# Shaping a nanobody interface against a Brevundimonas toxin

The target is a toxin from Brevundimonas, or possibly one domain of it. The site considered here is mostly helical, with a short stretch of strand, and mixes hydrophobic and charged side chains.

Toxin sequence: MSGYRLSKEASEDLVAIYIQGHDQFGPRQADRYQDELDALFRRLAASPGMARLRLEYDPPIRVFAFKAHVIVYDQEHDGVLIQRVRHGHEDWQGATGDERSEP

Starting nanobody: EVQLVESGGGLVQPGGSLTLSCAASGFTFSESVMAWYRQAPGKKRELVAAITSSGAASYMDSVKGRFTISRDNAKNSVYLQMNSLRAEDTAVYYCARLRGPLLRGDSWGQGTLVTVSS

Predicted starting complex, target first:
């Protein structure tokens, strides 16, 4: 069964996002956002080519914008590896500027 | 059966320090994300801090720099060191296991009361 895995860094990113969501929006919204991210990661695992392979990076990566965040991931044999989940304004020079966050 | 037992709460003056402990059993502790939540009188339970299985910690802004979450996988325990306590930190504190990538608390202890009062 195909699915997603999280890098150590992505797991840390998700914990930080969850805490920020609690702080800014409360527990219900933070929980909903986690559910949305889980669903998104499963969609990426089912269709890894949903985001184009970005050859301008070494090694090449795939980048998908979702709401306030950018998902950095790689295709694996039977799914995807989520490498990072970053806020769109933190460290994504050139990766997030042209993509819409609208699902 | 998942069991989480908090201890270490008490009465403390503003500016004081306190260490909370949580003993865990009934699940693979070393693979779980653990968290502390708190519930002040008349308020909803809120997340305070979380720690990944690898030991990376994240904190709510209201406690960042004052609280430290840590874990000891050999003792199946998670800790919360609370420094520079304020009256608004008064709450029942709960240890929780966060489930997988969904990161929602699915098991809770009975809580330990922290009262910060002059």
């Amino acid at each position: 069964m195909s699915g997603y895995r999280l890098s150590k860094e992505a797991s840390e990113d998700l914990v930080a996002i969850y805490i920020q969501g609690h702080d800014q929006f409360g527990p219900r919204q933070a929980d909903r956002y986690q559910d949305e991210l889980d669903a998104l990661f499963r969609r990426l695992a089912a269709s890894p080519g949903m985001a184009r392979l970005r050859l301008e990076y070494d090694p090449p990566i795939r980048v998908f914008a979702f709401k306030a965040h950018v998902i950095v991931y790689d295709q694996e044999h039977d799914g995807v590896l989520i490498q990072r989940v970053r806020h769109g304004h933190e460290d994504w020079q050139g990766a997030t500027g042209d993509e819409r966050s609208e699902p | 059966e998942v069991q989480l037992v908090e201890s270490g709460g008490g009465l403390v003056q503003p500016g004081g320090s306190l260490t909370l402990s949580c003993a865990a059993s009934g699940f693979t502790f070393s693979e779980s994300v653990m968290a502390w939540y708190r519930q002040a009188p008349g308020k909803k339970r809120e997340l305070v801090a979380a720690i990944t299985s690898s030991g990376a910690a994240s904190y709510m802004d209201s406690v960042k720099g004052r609280f430290t979450i840590s874990r000891d996988n050999a003792k199946n325990s998670v800790y919360l060191q609370m420094n520079s306590l304020r009256a608004e930190d008064t709450a029942v504190y709960y240890c929780a296991r966060l489930r997988g990538p969904l990161l929602r608390g699915d098991s809770w202890g009975q809580g330990t009361l922290v009262t910060v009062s002059s």

Numbering is sequential along each chain and follows no antibody scheme. All structures and binding effects, however plausible, are computed rather than measured. Each candidate mutates the reference, meaning the best nanobody so far.

## The CDR2 and CDR3 loops

The first candidate makes A56S+A57T in CDR2. The starting nanobody has no reliably modelled pose, so its contacts are unknown. Benchmarked against it, the candidate ranks about equally for predicted binding. Two added hydroxyls leave the pose unresolved, and the start remains the reference.

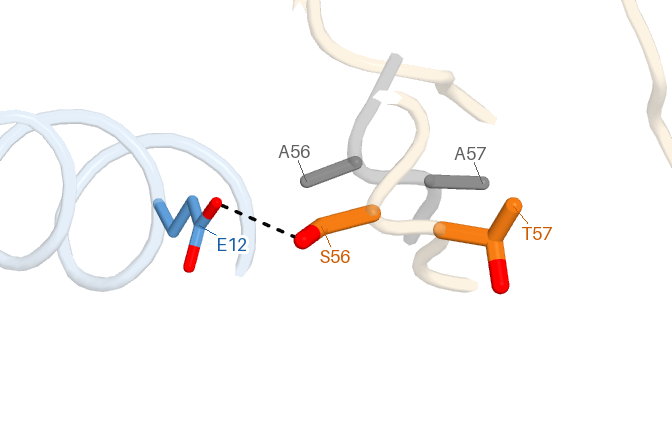
A56S+A57T near toxin E12, with old side chains in gray, new ones in orange and toxin residues in blue. Only one of the repeated predictions is pictured each time, with dashes for its possible hydrogen bonds; the description keeps to bonds found in a majority of the models.

L103I+R104H+G105W changes three CDR3 residues whose partners are likewise unknown. It has essentially no predicted effect on binding. The pose stays uncertain, and the mutations are dropped.

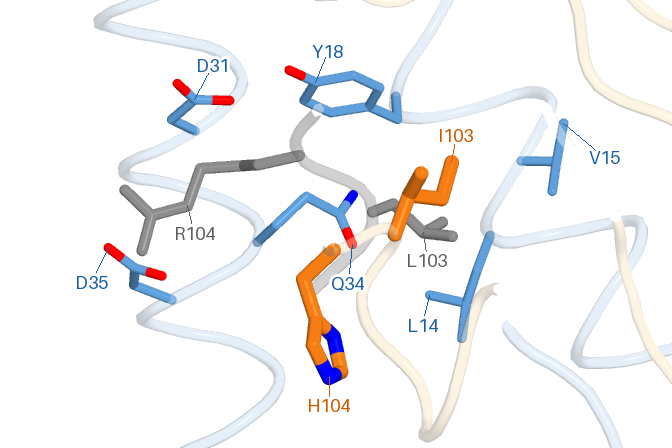
L103I+R104H with toxin L14, Y18, D31 and D35.

T52N+S53P+Y59M alters CDR2, again with no known contacts to go on. At a first look, the prediction is that it helps binding, and it becomes the reference. A pose now emerges: N52 rests against toxin E12 and V15, M59 grazes toxin I19, and P53 makes no lasting contact. Proline may help by stiffening the loop, but the three effects cannot be separated.

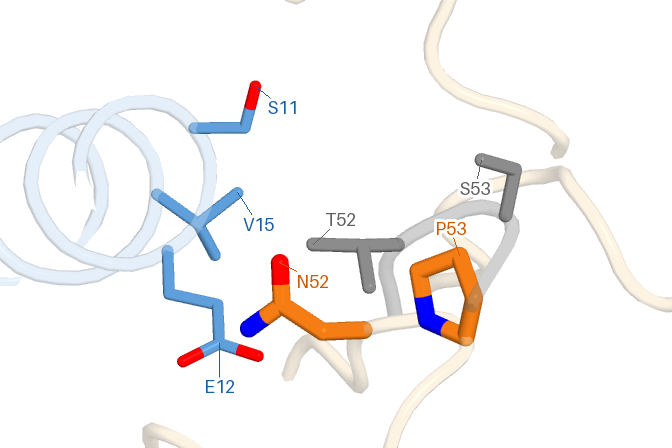
T52N+S53P with toxin S11, E12 and V15.

## Along the toxin's helices

In N52T+S58T+R104L, the outgoing N52 touches toxin E12 and V15, and S58 touches toxin I19. R104 forms salt bridges with toxin D31 and D35, also leaning on D31 and hydrogen-bonding to its backbone. The combination is expected to weaken binding greatly. No dependable pose remains, possibly because leucine cannot pair with the aspartates.

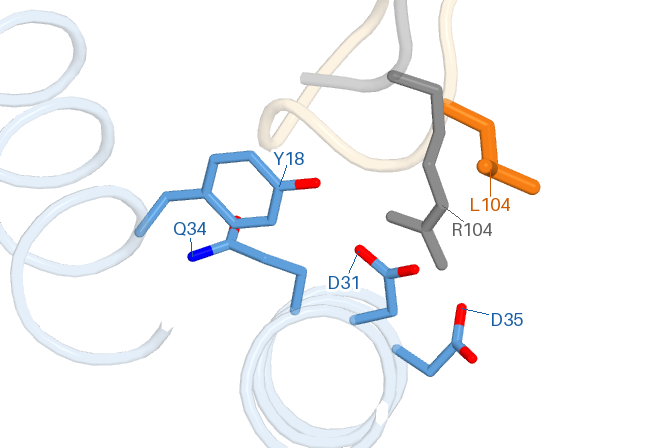
R104L with toxin Y18, D31, Q34 and D35.

S58I alone enlarges the serine lying against toxin I19. The prediction classifies this mutant as strongly affinity-reducing. The pose becomes uncertain, suggesting that a branched side chain fits poorly here, even beside a hydrophobic partner.

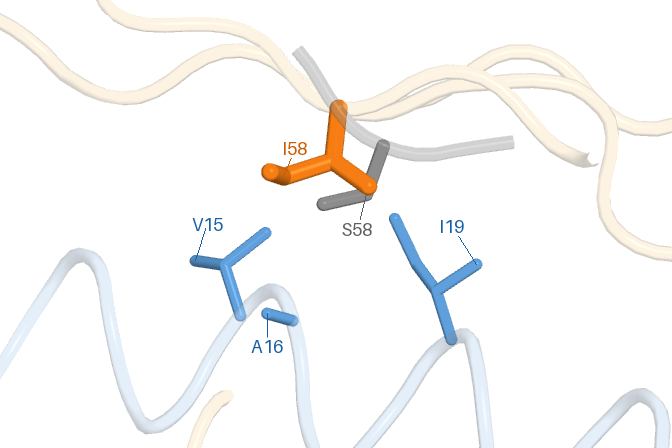
S58I with toxin V15, A16 and I19.

A56G+S58F removes the methyl group touching toxin E12 and puts a ring where serine meets toxin I19. Here is what the pair does to this binder: it lowers predicted affinity. The nanobody again lacks a clear placement. Crowding at 58 would fit the isoleucine result, although glycine may also loosen the loop.

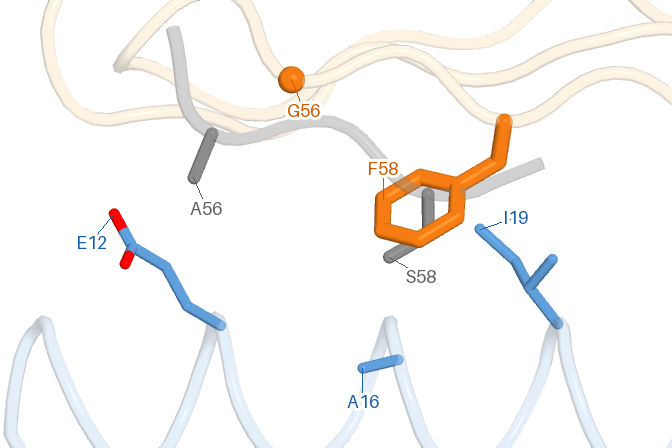
A56G+S58F with toxin E12, A16 and I19.

N52T+M59Y+R104L changes the residues that meet toxin E12 and V15, brush toxin I19, and pair with toxin D31 and D35, respectively. Against the reference, it ranks lower for predicted binding. T52 and Y59 keep their predecessors' contacts, but L104 finds no steady partner, and L103 leaves toxin L14 and V15. Gains elsewhere, including a hydrogen bond from nanobody Y37 to toxin Y18, apparently cannot offset the lost salt bridges and packing.

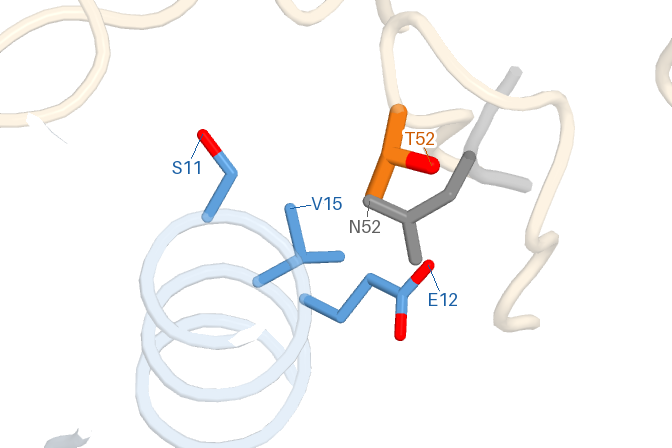
N52T with toxin S11, E12 and V15.

## The CDR3 tip and the contacts around toxin E12

P101Y replaces the CDR3 proline resting on toxin Y4, in the strand. It sharply weakens modelled binding. No pose can be trusted afterward; the loop may depend on proline's shape or lack room for tyrosine.

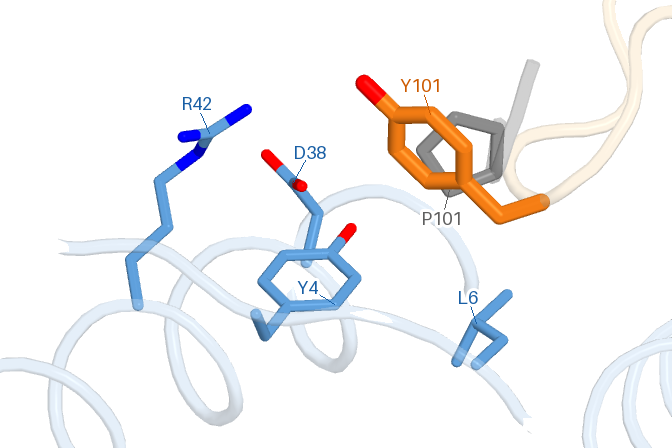
P101Y with toxin Y4, L6, D38 and R42.

S54E+L102I+R104K alters a serine hydrogen-bonded to toxin E12, a leucine against toxin D38, and the salt-bridging arginine. A quick reading of the prediction says it hurts binding badly. The pose is unresolved even though lysine preserves the positive charge. Repulsion between the new glutamate and toxin E12 is one plausible cause.

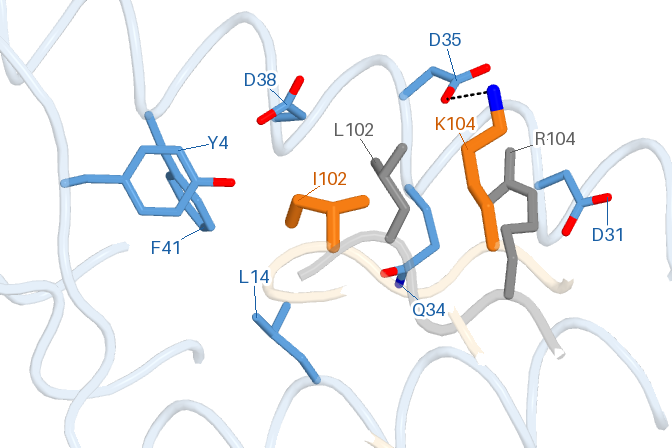
L102I+R104K with toxin D31, Q34, D35 and D38.

N52T+A56L+R104L changes two residues touching toxin E12, plus the arginine at toxin D31 and D35. It is expected to weaken binding. T52 and L56 retain their partners, but L104 only skims toxin Y18 and D31, and L103 loses toxin L14, V15 and Y18. Every candidate containing R104L fares worse, which points toward the missing charge without isolating it.

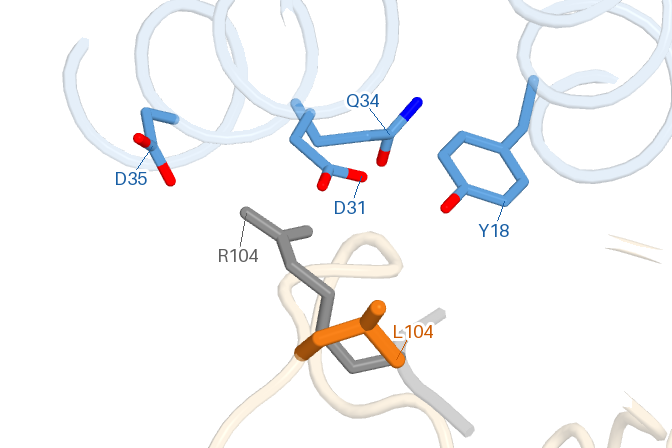
R104L with toxin Y18, D31, Q34 and D35.

N52T+G105A changes the asparagine against toxin E12 and V15 and a CDR3 glycine with no stable contact. Its computed classification is strongly affinity-enhancing, and it becomes the reference. T52 keeps the same partners, A105 gains none, and framework M60 now reaches toxin H22. These contacts hardly explain so large a gain. Either mutation might steady its loop, and the result suggests that T52 is not the main problem in the earlier combinations.

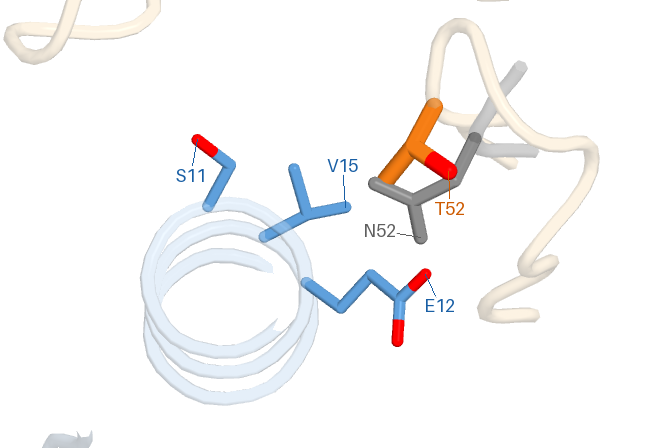
N52T with toxin S11, E12 and V15.

T52V+M59Y swaps a hydroxyl for a methyl beside toxin E12 and V15, and replaces a methionine lightly touching toxin I19 and D23. What this does in the model is lower affinity. V52 keeps both partners, while Y59 brushes only toxin I19. Position 52 may prefer some polarity near the glutamate, or methionine may suit 59 better.

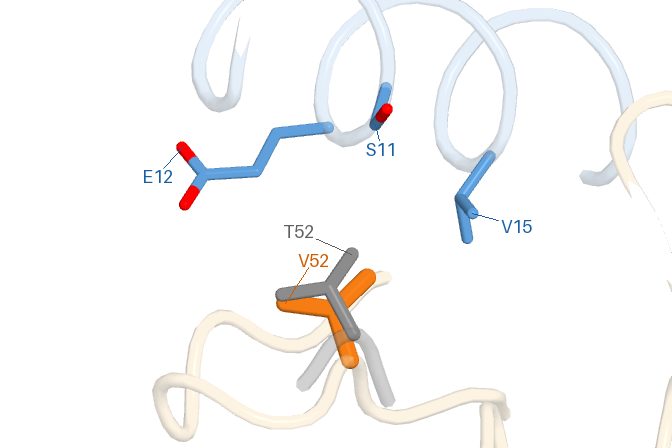
T52V with toxin S11, E12 and V15.

## CDR3 between hydrophobic and acidic surfaces

G100M adds a side chain where glycine has no consistent contact. Compared with the reference, the variant ranks higher for predicted binding and is carried forward. M100 lies against toxin L6, S11 and L14, and P101 gains contact with toxin D38. Flexible, nonpolar methionine probably covers a largely hydrophobic patch that glycine cannot reach.

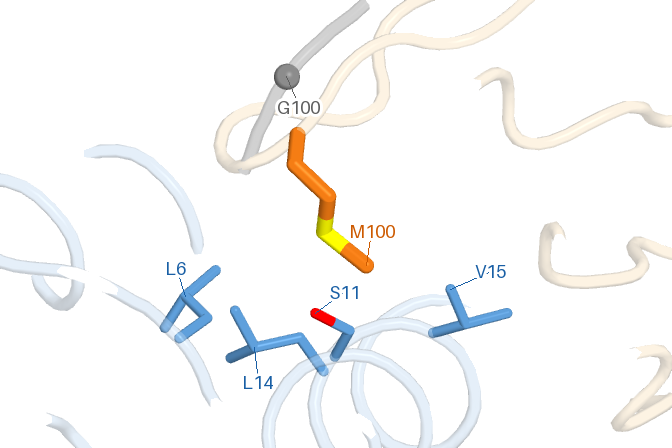
G100M with toxin L6, S11, L14 and V15.

P101T+L102V changes two residues against toxin D38; P101 also has a backbone hydrogen bond to toxin Q34. The pair has little effect on predicted binding, so the reference stays. Those contacts persist, and T101 adds a hydrogen bond to toxin Y4 and packing against toxin L14 and F41. However, L103 loses toxin L14 and R104 loses its salt bridge to toxin D31, so gains and losses may cancel.

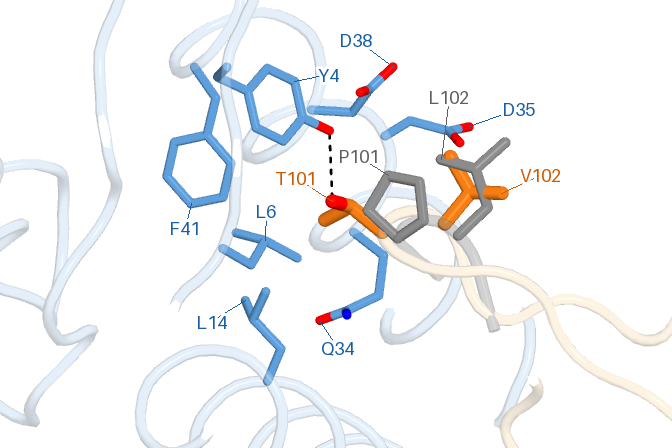
P101T+L102V with toxin Y4, L14, Q34, D38 and F41.

A56L+L102W+L103Y enlarges the alanine at toxin E12, the leucine at toxin D38, and the leucine among toxin L14, V15 and Y18. In the model, it seems to hurt binding severely. The nanobody can no longer be placed reliably, perhaps because the aromatic rings overfill the space the leucines occupy.

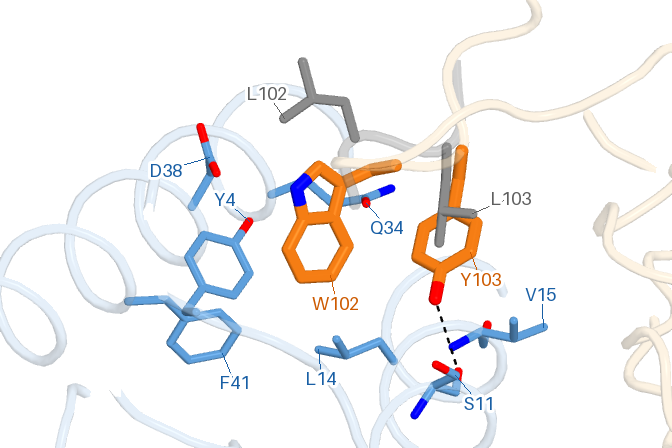
L102W+L103Y with toxin L14, V15, D38 and F41.

R104E reverses the charge paired with toxin D31 and D35. It is expected to weaken binding. E104 sits close to the similarly charged toxin D35, while M100 loses toxin L6 and L103 loses toxin L14. Trading attraction for repulsion likely disturbs the neighbouring packing as well.

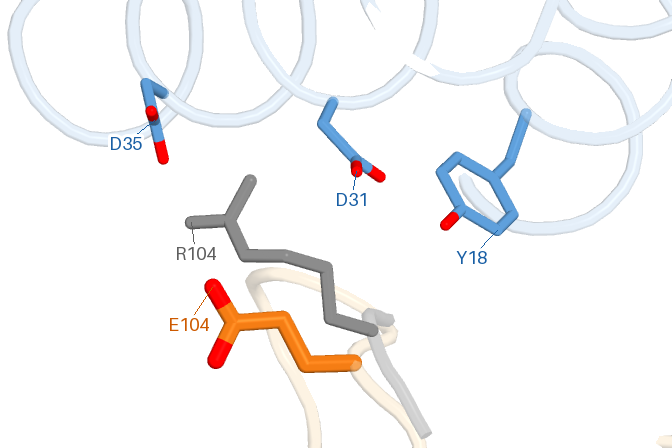
R104E with toxin Y18, D31 and D35.

## The interface as a whole

The best design is the G100M candidate, which ranks far above the start for predicted binding and has a confidently modelled interface. It carries S53P+Y59M+G100M+G105A, with position 52 back at its starting threonine.

Final nanobody: EVQLVESGGGLVQPGGSLTLSCAASGFTFSESVMAWYRQAPGKKRELVAAITPSGAASMMDSVKGRFTISRDNAKNSVYLQMNSLRAEDTAVYYCARLRMPLLRADSWGQGTLVTVSS

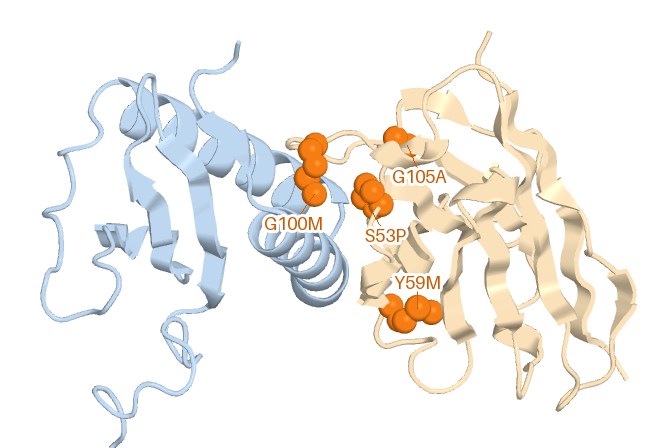
The final complex, with the toxin in pale blue, the nanobody in pale orange and side chains that differ from the start as orange spheres.

The predictions favor a CDR3 that combines nonpolar packing with positive charge: M100 and L103 around toxin L14, and R104 at toxin D31 and D35. P101 and L102 meet toxin D38, where threonine and valine together do about as well.

In CDR2, they favor compact residues: T52, S54 and A56 around toxin E12, and S58 at toxin I19. Nanobody V33, L47, M60 and D61 extend the interface from toxin V15 to D23 but are never varied. P53, M59 and A105 belong to favorable combinations despite little direct contact.

The predictions argue against bulk at 58, tyrosine at 101 and negative charge at 104. On the weaker evidence of combined mutations, they also discourage glutamate at 54, aromatic rings at 102 and 103, and leucine at 104.